# Mutating a minibinder against a DUF956 protein

The target is a DUF956 family protein from Lacticaseibacillus.

Target sequence: MVESLNKTVEYAIKVNSMITPNDPKPGVMALGDNGLEYRANNGVGFIQVPWANITLIRAQIMGKKHVRGFFVDLDDGRSLNFVASDAIPALRVMRDHLGSDKLVRTKTIGRTVAKWWHNKFGKKTEA

Starting binder: GIEELFEEVKEYKKLLEERYEELKEEVDEEDLEDLEDSYEEYLDFFEQTIKKLEELLNHPTENSENMYNFLKFDFKLVSKAFAEDFFENQ

Folding the sequences together gives this model.
Amino acid sequence: MVESLNKTVEYAIKVNSMITPNDPKPGVMALGDNGLEYRANNGVGFIQVPWANITLIRAQIMGKKHVRGFFVDLDDGRSLNFVASDAIPALRVMRDHLGSDKLVRTKTIGRTVAKWWHNKFGKKTEA
Amino acid sequence: GIEELFEEVKEYKKLLEERYEELKEEVDEEDLEDLEDSYEEYLDFFEQTIKKLEELLNHPTENSENMYNFLKFDFKLVSKAFAEDFFENQ
Repeated sequence: MVESLNKTVEYAIKVNSMITPNDPKPGVMALGDNGLEYRANNGVGFIQVPWANITLIRAQIMGKKHVRGFFVDLDDGRSLNFVASDAIPALRVMRDHLGSDKLVRTKTIGRTVAKWWHNKFGKKTEA
Repeated sequence: GIEELFEEVKEYKKLLEERYEELKEEVDEEDLEDLEDSYEEYLDFFEQTIKKLEELLNHPTENSENMYNFLKFDFKLVSKAFAEDFFENQ
């Protein structure tokens, strides 16, 4: 029996797990109070990652402003890859838990992408 | 199916190439590098997708259904992004 990582789920998103690139696996990623939790749709495949174990989230930007997916870099050197549509709300949840300095993009800098990324994920001004 | 997706991706590659040639003549010099970067990115995506679909057509494996479903999903996502970048946000 595997207990859920999160007591409260703050956001859920459909993803394809690319951990095995030749065998993409559709599933759902839940983001919550303790971390991210991926469950494959077929019931075989289950990943729990506490926020503290994440060193970096690398968003895959396509073209001007389109998020195709992201990498979750772990403190043990592993990197998990997920492809997703409409990932911005998920990335904002990750930013709120990890801080803006742990969210970066994996695209050669163009002027439009750099400005867009800063507007979406720049440091919050403390009120 | 696979054959229909394969033909559709090839059509989108052609649209990309044709639209890029039009946009090269329209954008300011200062935006040309960003246009070329985007063109190369979408071109590489379409070419790699075509290659993977060819592999599925020629050498089916136990993973072929999952890979086809992923390629269809991924193409739908990226083709929408391509249309927005090359046709809608001008």

All structures and outcomes here come from computational predictions of the interface, not from measurements.

## Step 1: Asn89Tyr

Binder Asn89, in the C-terminal loop, has no lasting contact with the target. With tyrosine there, computed binding goes down. The ring only grazes target Lys64, and binder Glu30 loses a backbone hydrogen bond to target Arg111. The starting design remains the template, the best design so far, on which the next mutations are made.

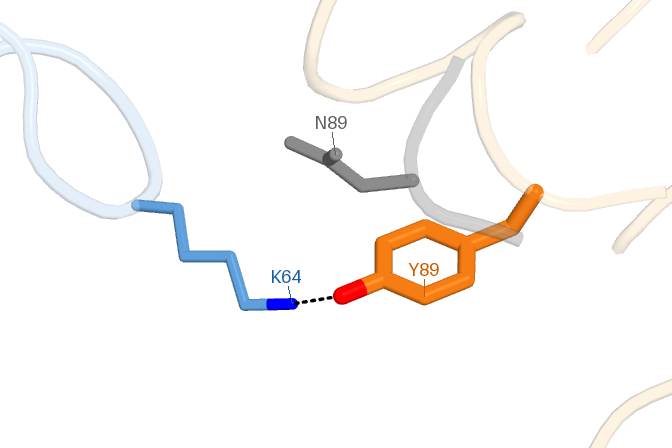
Asn89Tyr beside target Lys64, with the old side chain gray, the new one orange and the target blue. These views use one predicted model apiece and draw its polar contacts as dashes; only those that persist from model to model count as bonds in the text.

## Step 2: Glu30Arg, Glu41Ile, Asn89Asp

Binder Glu30 has its backbone bond to target Arg111, and binder Asn89 is free. Binder Glu41 hydrogen-bonds to the backbone of target Gly63 and forms a salt bridge with target Lys107.

The calculation disfavors the combination, so the template stands. Ile41 lies against target Met62 and Ile109, while Arg30 and Asp89 find no partner. Isoleucine can make neither of Glu41's polar bonds, which may contribute to the loss.

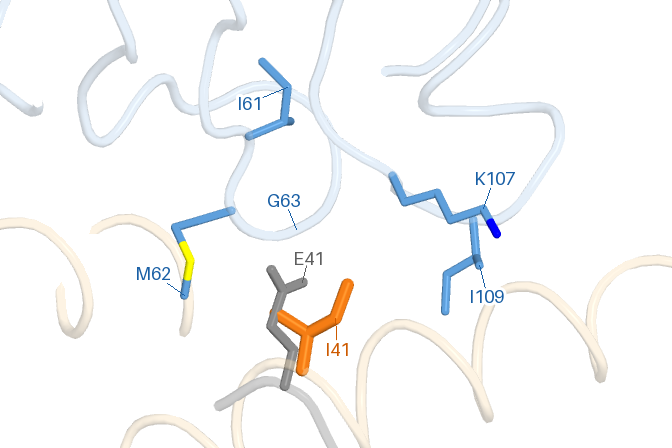
Glu41Ile among target Met62, Gly63, Lys107 and Ile109.

## Step 3: Gln90Tyr

The binder's last residue, Gln90, just brushes target Lys64. The tyrosine variant is a poorer predicted binder and is dropped. Its ring adds no firmer contact, and the hydrogen bonds from binder Glu30 to target Arg111 and binder Glu84 to target His66 disappear. As in step 1, the tail seems poorly placed to bury an aromatic ring.

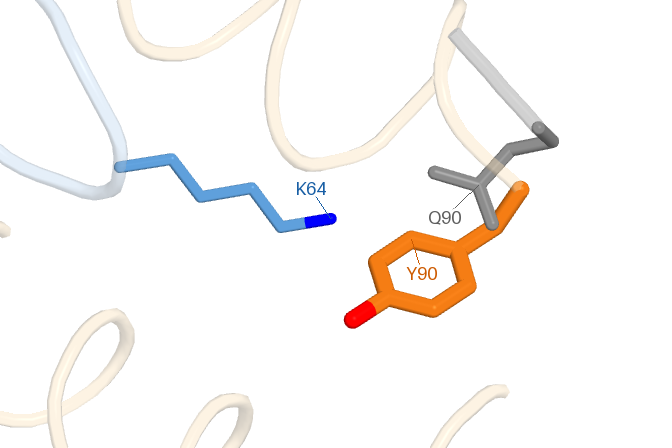
Gln90Tyr near target Lys64.

## Step 4: Ser38Leu

Ser38, on the binder's second helix, scarcely reaches target Gly63. Leucine is predicted to bind better and enters the template. It rests against target Gly63 and Lys64, probably covering loop surface that glycine leaves exposed. The two hydrogen bonds lost in step 3 vanish here too, so neither appears essential.

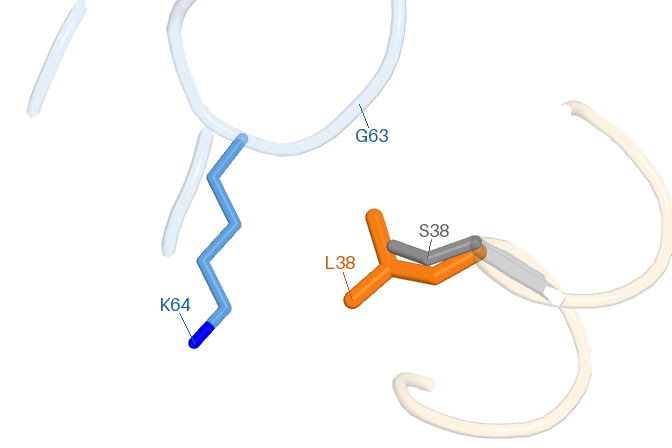
Ser38Leu beside target Gly63 and Lys64.

## Step 5: Asp34Trp, Ala81Ser, Asp85Tyr

Binder Asp34 grazes target Gly110 and Arg111. On the binder's third helix, Ala81 sits against target His66, while Asp85 touches target Lys64 and hydrogen-bonds to its backbone.

Computed binding falls sharply, and the template is unchanged. Trp34 meets target Thr112, Ser81 keeps its partner, and Tyr85 retains the backbone bond while touching target Gly63. However, the binder shifts, and its Glu41 loses the salt bridge to target Lys107. The two large rings may be displacing it.

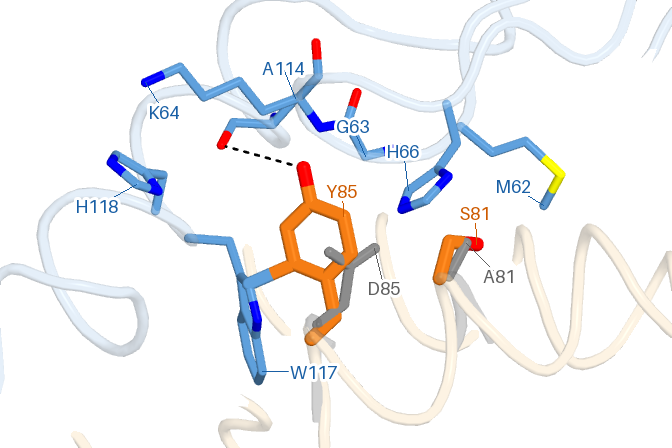
Asp85Tyr and Ala81Ser with target Met62, Gly63, Lys64 and His66.

## Step 6: Phe73Leu, Asp74Arg, Gln90Ile

On the binder's third helix, Phe73 touches target Ser85 and Asp74 forms a salt bridge with target Arg68. Binder Gln90 has no stable contact.

This variant is predicted to bind far worse and is discarded. It cannot be placed reliably on the target, so its contacts are unknown. Repulsion between the new arginine and target Arg68 is a plausible cause, though losing the aromatic ring could also matter.

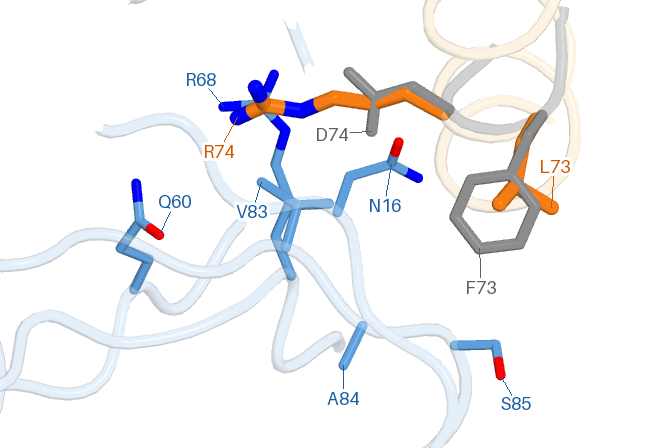
Asp74Arg and Phe73Leu overlaid on the template's pose, near target Arg68, Val83 and Ser85.

## Step 7: Asp44Ile, Gln48Met, Asn63Ser

Asp44 and Gln48, a turn apart on the binder's second helix, do not engage the target. Asn63, in a binder loop, brushes target Asp23.

Together the mutations are expected to enhance affinity, and all three join the template. Ile44 nestles against target Ile109, Ala114 and Trp117, and Met48 meets the same tryptophan. Ser63 has no partner, while binder Asp37 gains a salt bridge to target Arg111. The likely benefit is that nonpolar side chains now cover a hydrophobic patch the polar ones left unused.

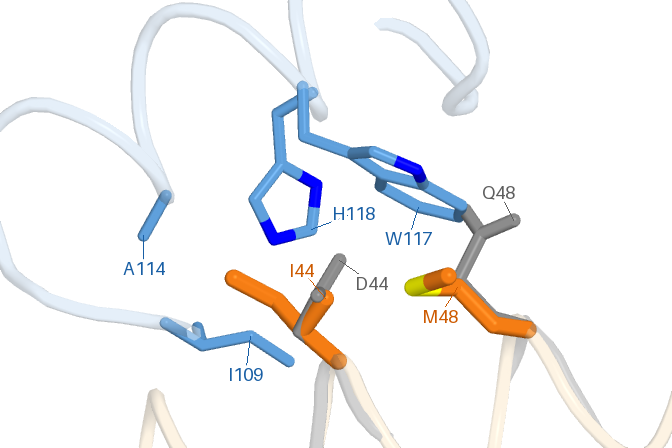
Asp44Ile and Gln48Met with target Ile109, Ala114, Trp117 and His118.

## Step 8: Leu38Trp, Lys51Trp, Phe70Leu

Binder Leu38 covers target Gly63 and Lys64, and binder Lys51 just reaches target Phe121. Binder Phe70 lies across target Asn16, Met18, Pro24 and Val83.

The calculation strongly disfavors this set, and none of it is kept. Trp51 gains target Trp116, Trp117 and Phe121, but Trp38 leaves the target loop and Leu70 loses target Asn16. A poorer fit at two established sites may outweigh the new aromatic contacts.

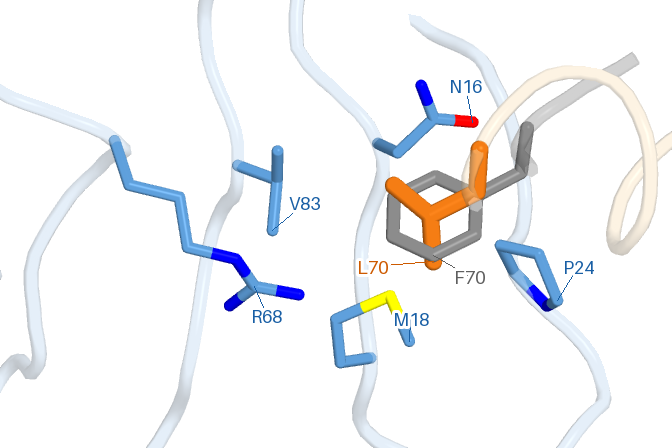
Phe70Leu among target Asn16, Met18, Pro24 and Val83.

## Step 9: Asp34Glu, Phe75Leu, Leu77Ile

Binder Asp34 and Phe75 make no consistent target contact, while binder Leu77 touches target Ser85.

Computed binding goes up, making this the new template. Glu34 and Leu75 remain unengaged, but Ile77 reaches target Arg68 and Ala84 as well as Ser85. Binder Phe73 also gains target Val83, and binder Asn66 hydrogen-bonds to target Asp23. Isoleucine, branched near the backbone, may fit these target strands more closely, although its effect is not isolated.

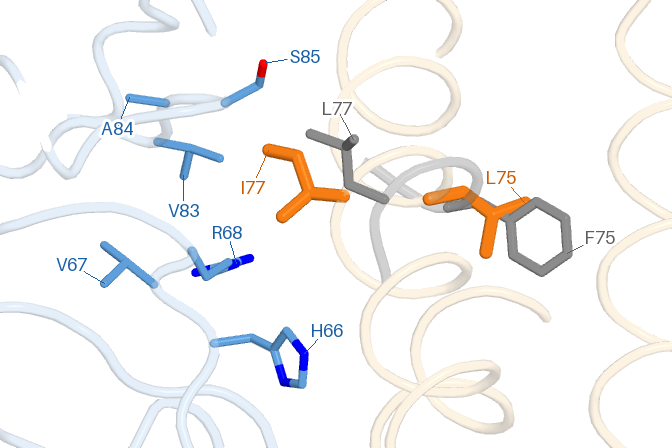
Leu77Ile and Phe75Leu with target Arg68, Val83, Ala84 and Ser85.

## Step 10: Ile44Val, Asp74Ser, Asp85Glu

Binder Ile44 covers target Ile109, Ala114 and Trp117. Binder Asp74 pairs with target Arg68, and binder Asp85 bonds to the backbone of target Lys64.

The result is a much poorer predicted binder, so the template stays. Val44 no longer reaches target Ala114, and Ser74 offers target Arg68 only a hydrogen bond. Glu85 keeps the backbone bond and touches target Gly63 and His66. Together with step 6, this suggests that position 74 needs its negative charge, though neither step tests it alone.

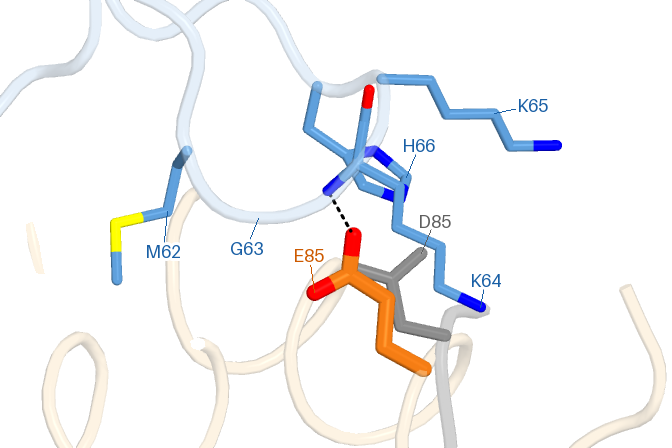
Asp85Glu beside target Gly63, Lys64 and His66.

## Step 11: Met48Ala, Phe70Tyr, Ala81Ser

Binder Met48 now leans on target Trp116 and Trp117. Binder Phe70 spans target Asn16, Met18, Pro24 and Val83, and binder Ala81 meets target His66.

These mutations are expected to reduce affinity greatly and are set aside. Tyr70 and Ser81 keep the same neighbors, but Ala48 loses both tryptophans, and binder Ile44 comes away from target Ala114 and Trp117. Uncovering that patch probably hurts, and burying the new hydroxyl groups may add a cost.

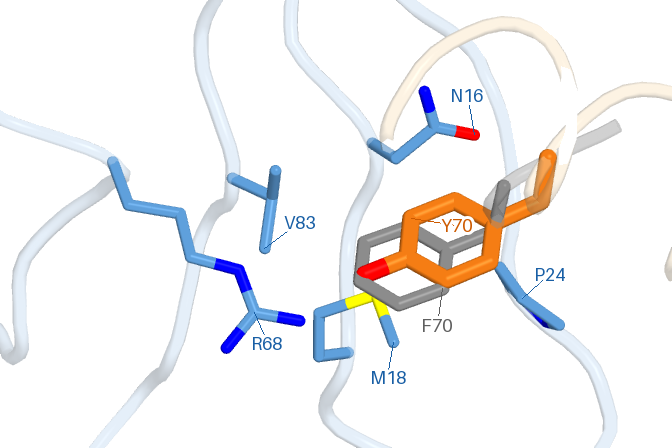
Phe70Tyr with target Asn16, Met18, Pro24 and Val83.

## Step 12: Ile44Asp, Met48Gln, Ser63Asn

This step restores three starting residues. Binder Ile44 and Met48 occupy the patch around target Trp117, and binder Ser63 now touches target Asp23.

Computed binding drops, and the template holds. Asn63 still meets target Asp23, whereas Asp44 and Gln48 disengage. Hydrogen bonds from binder Glu40 to target His118 and binder Glu47 to target Trp117 also go. This supports the idea that the nonpolar pair anchors this stretch of helix.

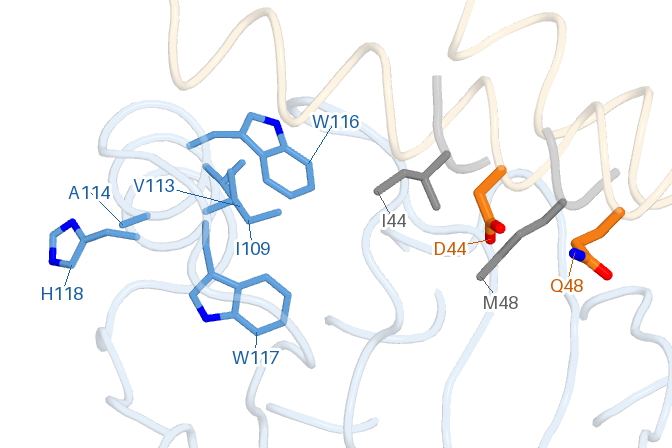
Ile44Asp and Met48Gln with target Ile109, Ala114, Trp116 and Trp117.

## Step 13: Tyr42Leu

Tyr42, on the binder's second helix, rests on target Met62 and Gly63. This single mutation is predicted to bind much worse and is not adopted. Leu42 holds neither contact, and neighboring binder Glu41 loses its salt bridge to target Lys107. Contacts gained elsewhere do not compensate. The long, flat ring apparently seats the helix in a way leucine cannot.

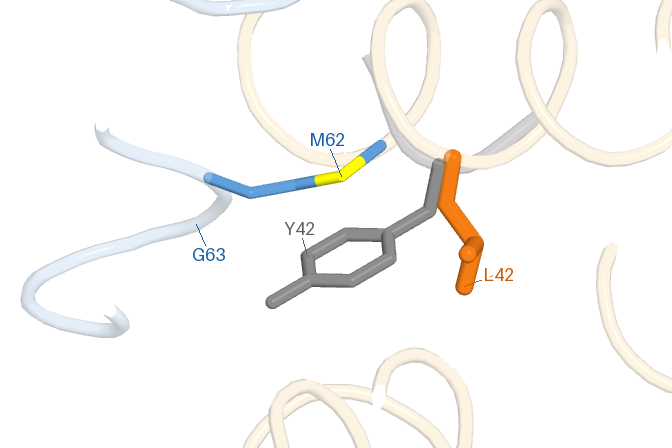
Tyr42Leu beside target Met62 and Gly63.

## Step 14: Phe73His

Binder Phe73 now spreads over target Lys14, Asn16, Val83, Ala84 and Ser85. Histidine is disfavored by the calculation, so phenylalanine stays. His73 merely skims target Ser85, and binder Ile77 loses target Arg68 and Ala84. A smaller, more polar ring seems unable to cover this surface.

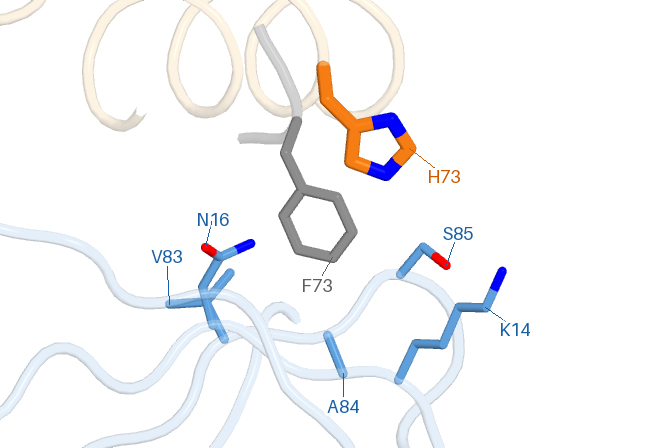
Phe73His among target Lys14, Asn16, Val83, Ala84 and Ser85.

## Step 15: Glu40Asp, Phe73Met, Ala81Leu

Binder Glu40 touches and hydrogen-bonds to target His118. Binder Phe73 covers the surface around target Val83, and binder Ala81 abuts target His66.

Predicted affinity falls steeply, leaving the template as it is. Asp40 keeps only the hydrogen bond, Leu81 adds target Met62, and Met73 makes no lasting contact. Losing the ring is a likely contributor, since every variant without Phe73 fares worse.

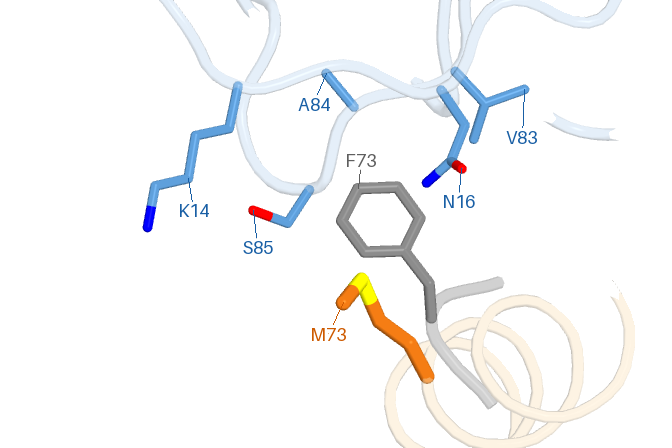
Phe73Met near target Lys14, Asn16, Val83, Ala84 and Ser85.

## Step 16: Ala81Pro

Ala81 contacts target His66 from within the binder's third helix. Proline is strongly disfavored by the calculation and is rejected. It still touches the histidine, but binder Phe45 loses target Ile109 and binder Ile77 loses target Ala84. The local contact does not explain so large a drop; proline, lacking a backbone amide hydrogen, probably distorts the helix.

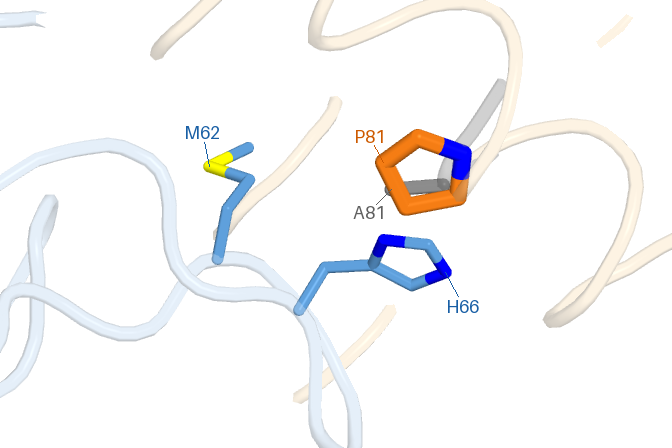
Ala81Pro with target Met62 and His66.

## The final design

The best design is the template from step 9, predicted to bind far better than the start, with a confidently modelled interface. It carries Asp34Glu, Ser38Leu, Asp44Ile, Gln48Met, Asn63Ser, Phe75Leu and Leu77Ile.

Final binder: GIEELFEEVKEYKKLLEERYEELKEEVDEEDLEELEDLYEEYLIFFEMTIKKLEELLNHPTESSENMYNFLKFDLKIVSKAFAEDFFENQ

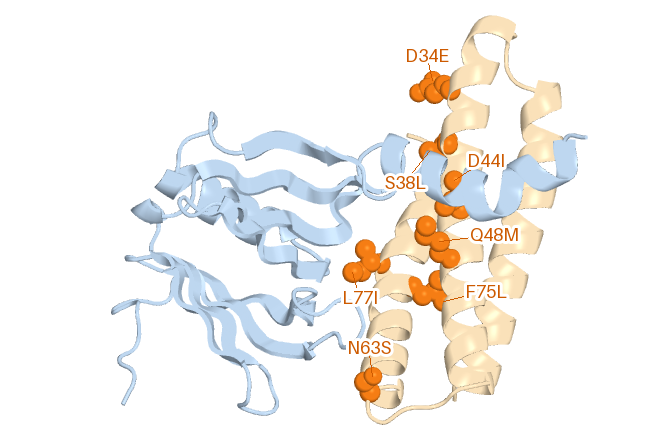
The final complex, with the target pale blue, the binder pale orange and the mutated side chains as orange spheres.

## What this target wants

On the binder's second helix, the predictions favor leucine at 38 and tyrosine at 42 against target Met62 to Lys64, and sizable nonpolar side chains at 44 and 48 around target Trp117. On the third helix, they favor phenylalanine at 73 beside target Val83. Evidence from combined mutations also points to binder Phe70, Ile77 and Ala81, and to acidic residues at binder positions 41 and 74, facing target Lys107 and Arg68 respectively.

The calculations disfavor tyrosines on the binder's tail, proline at 81, and replacing the rings at 42 and 73. Variants that remove either salt bridge or put polar or smaller residues at 44 and 48 are also poorer predicted binders, as are those whose added tryptophans come with the loss of established contacts.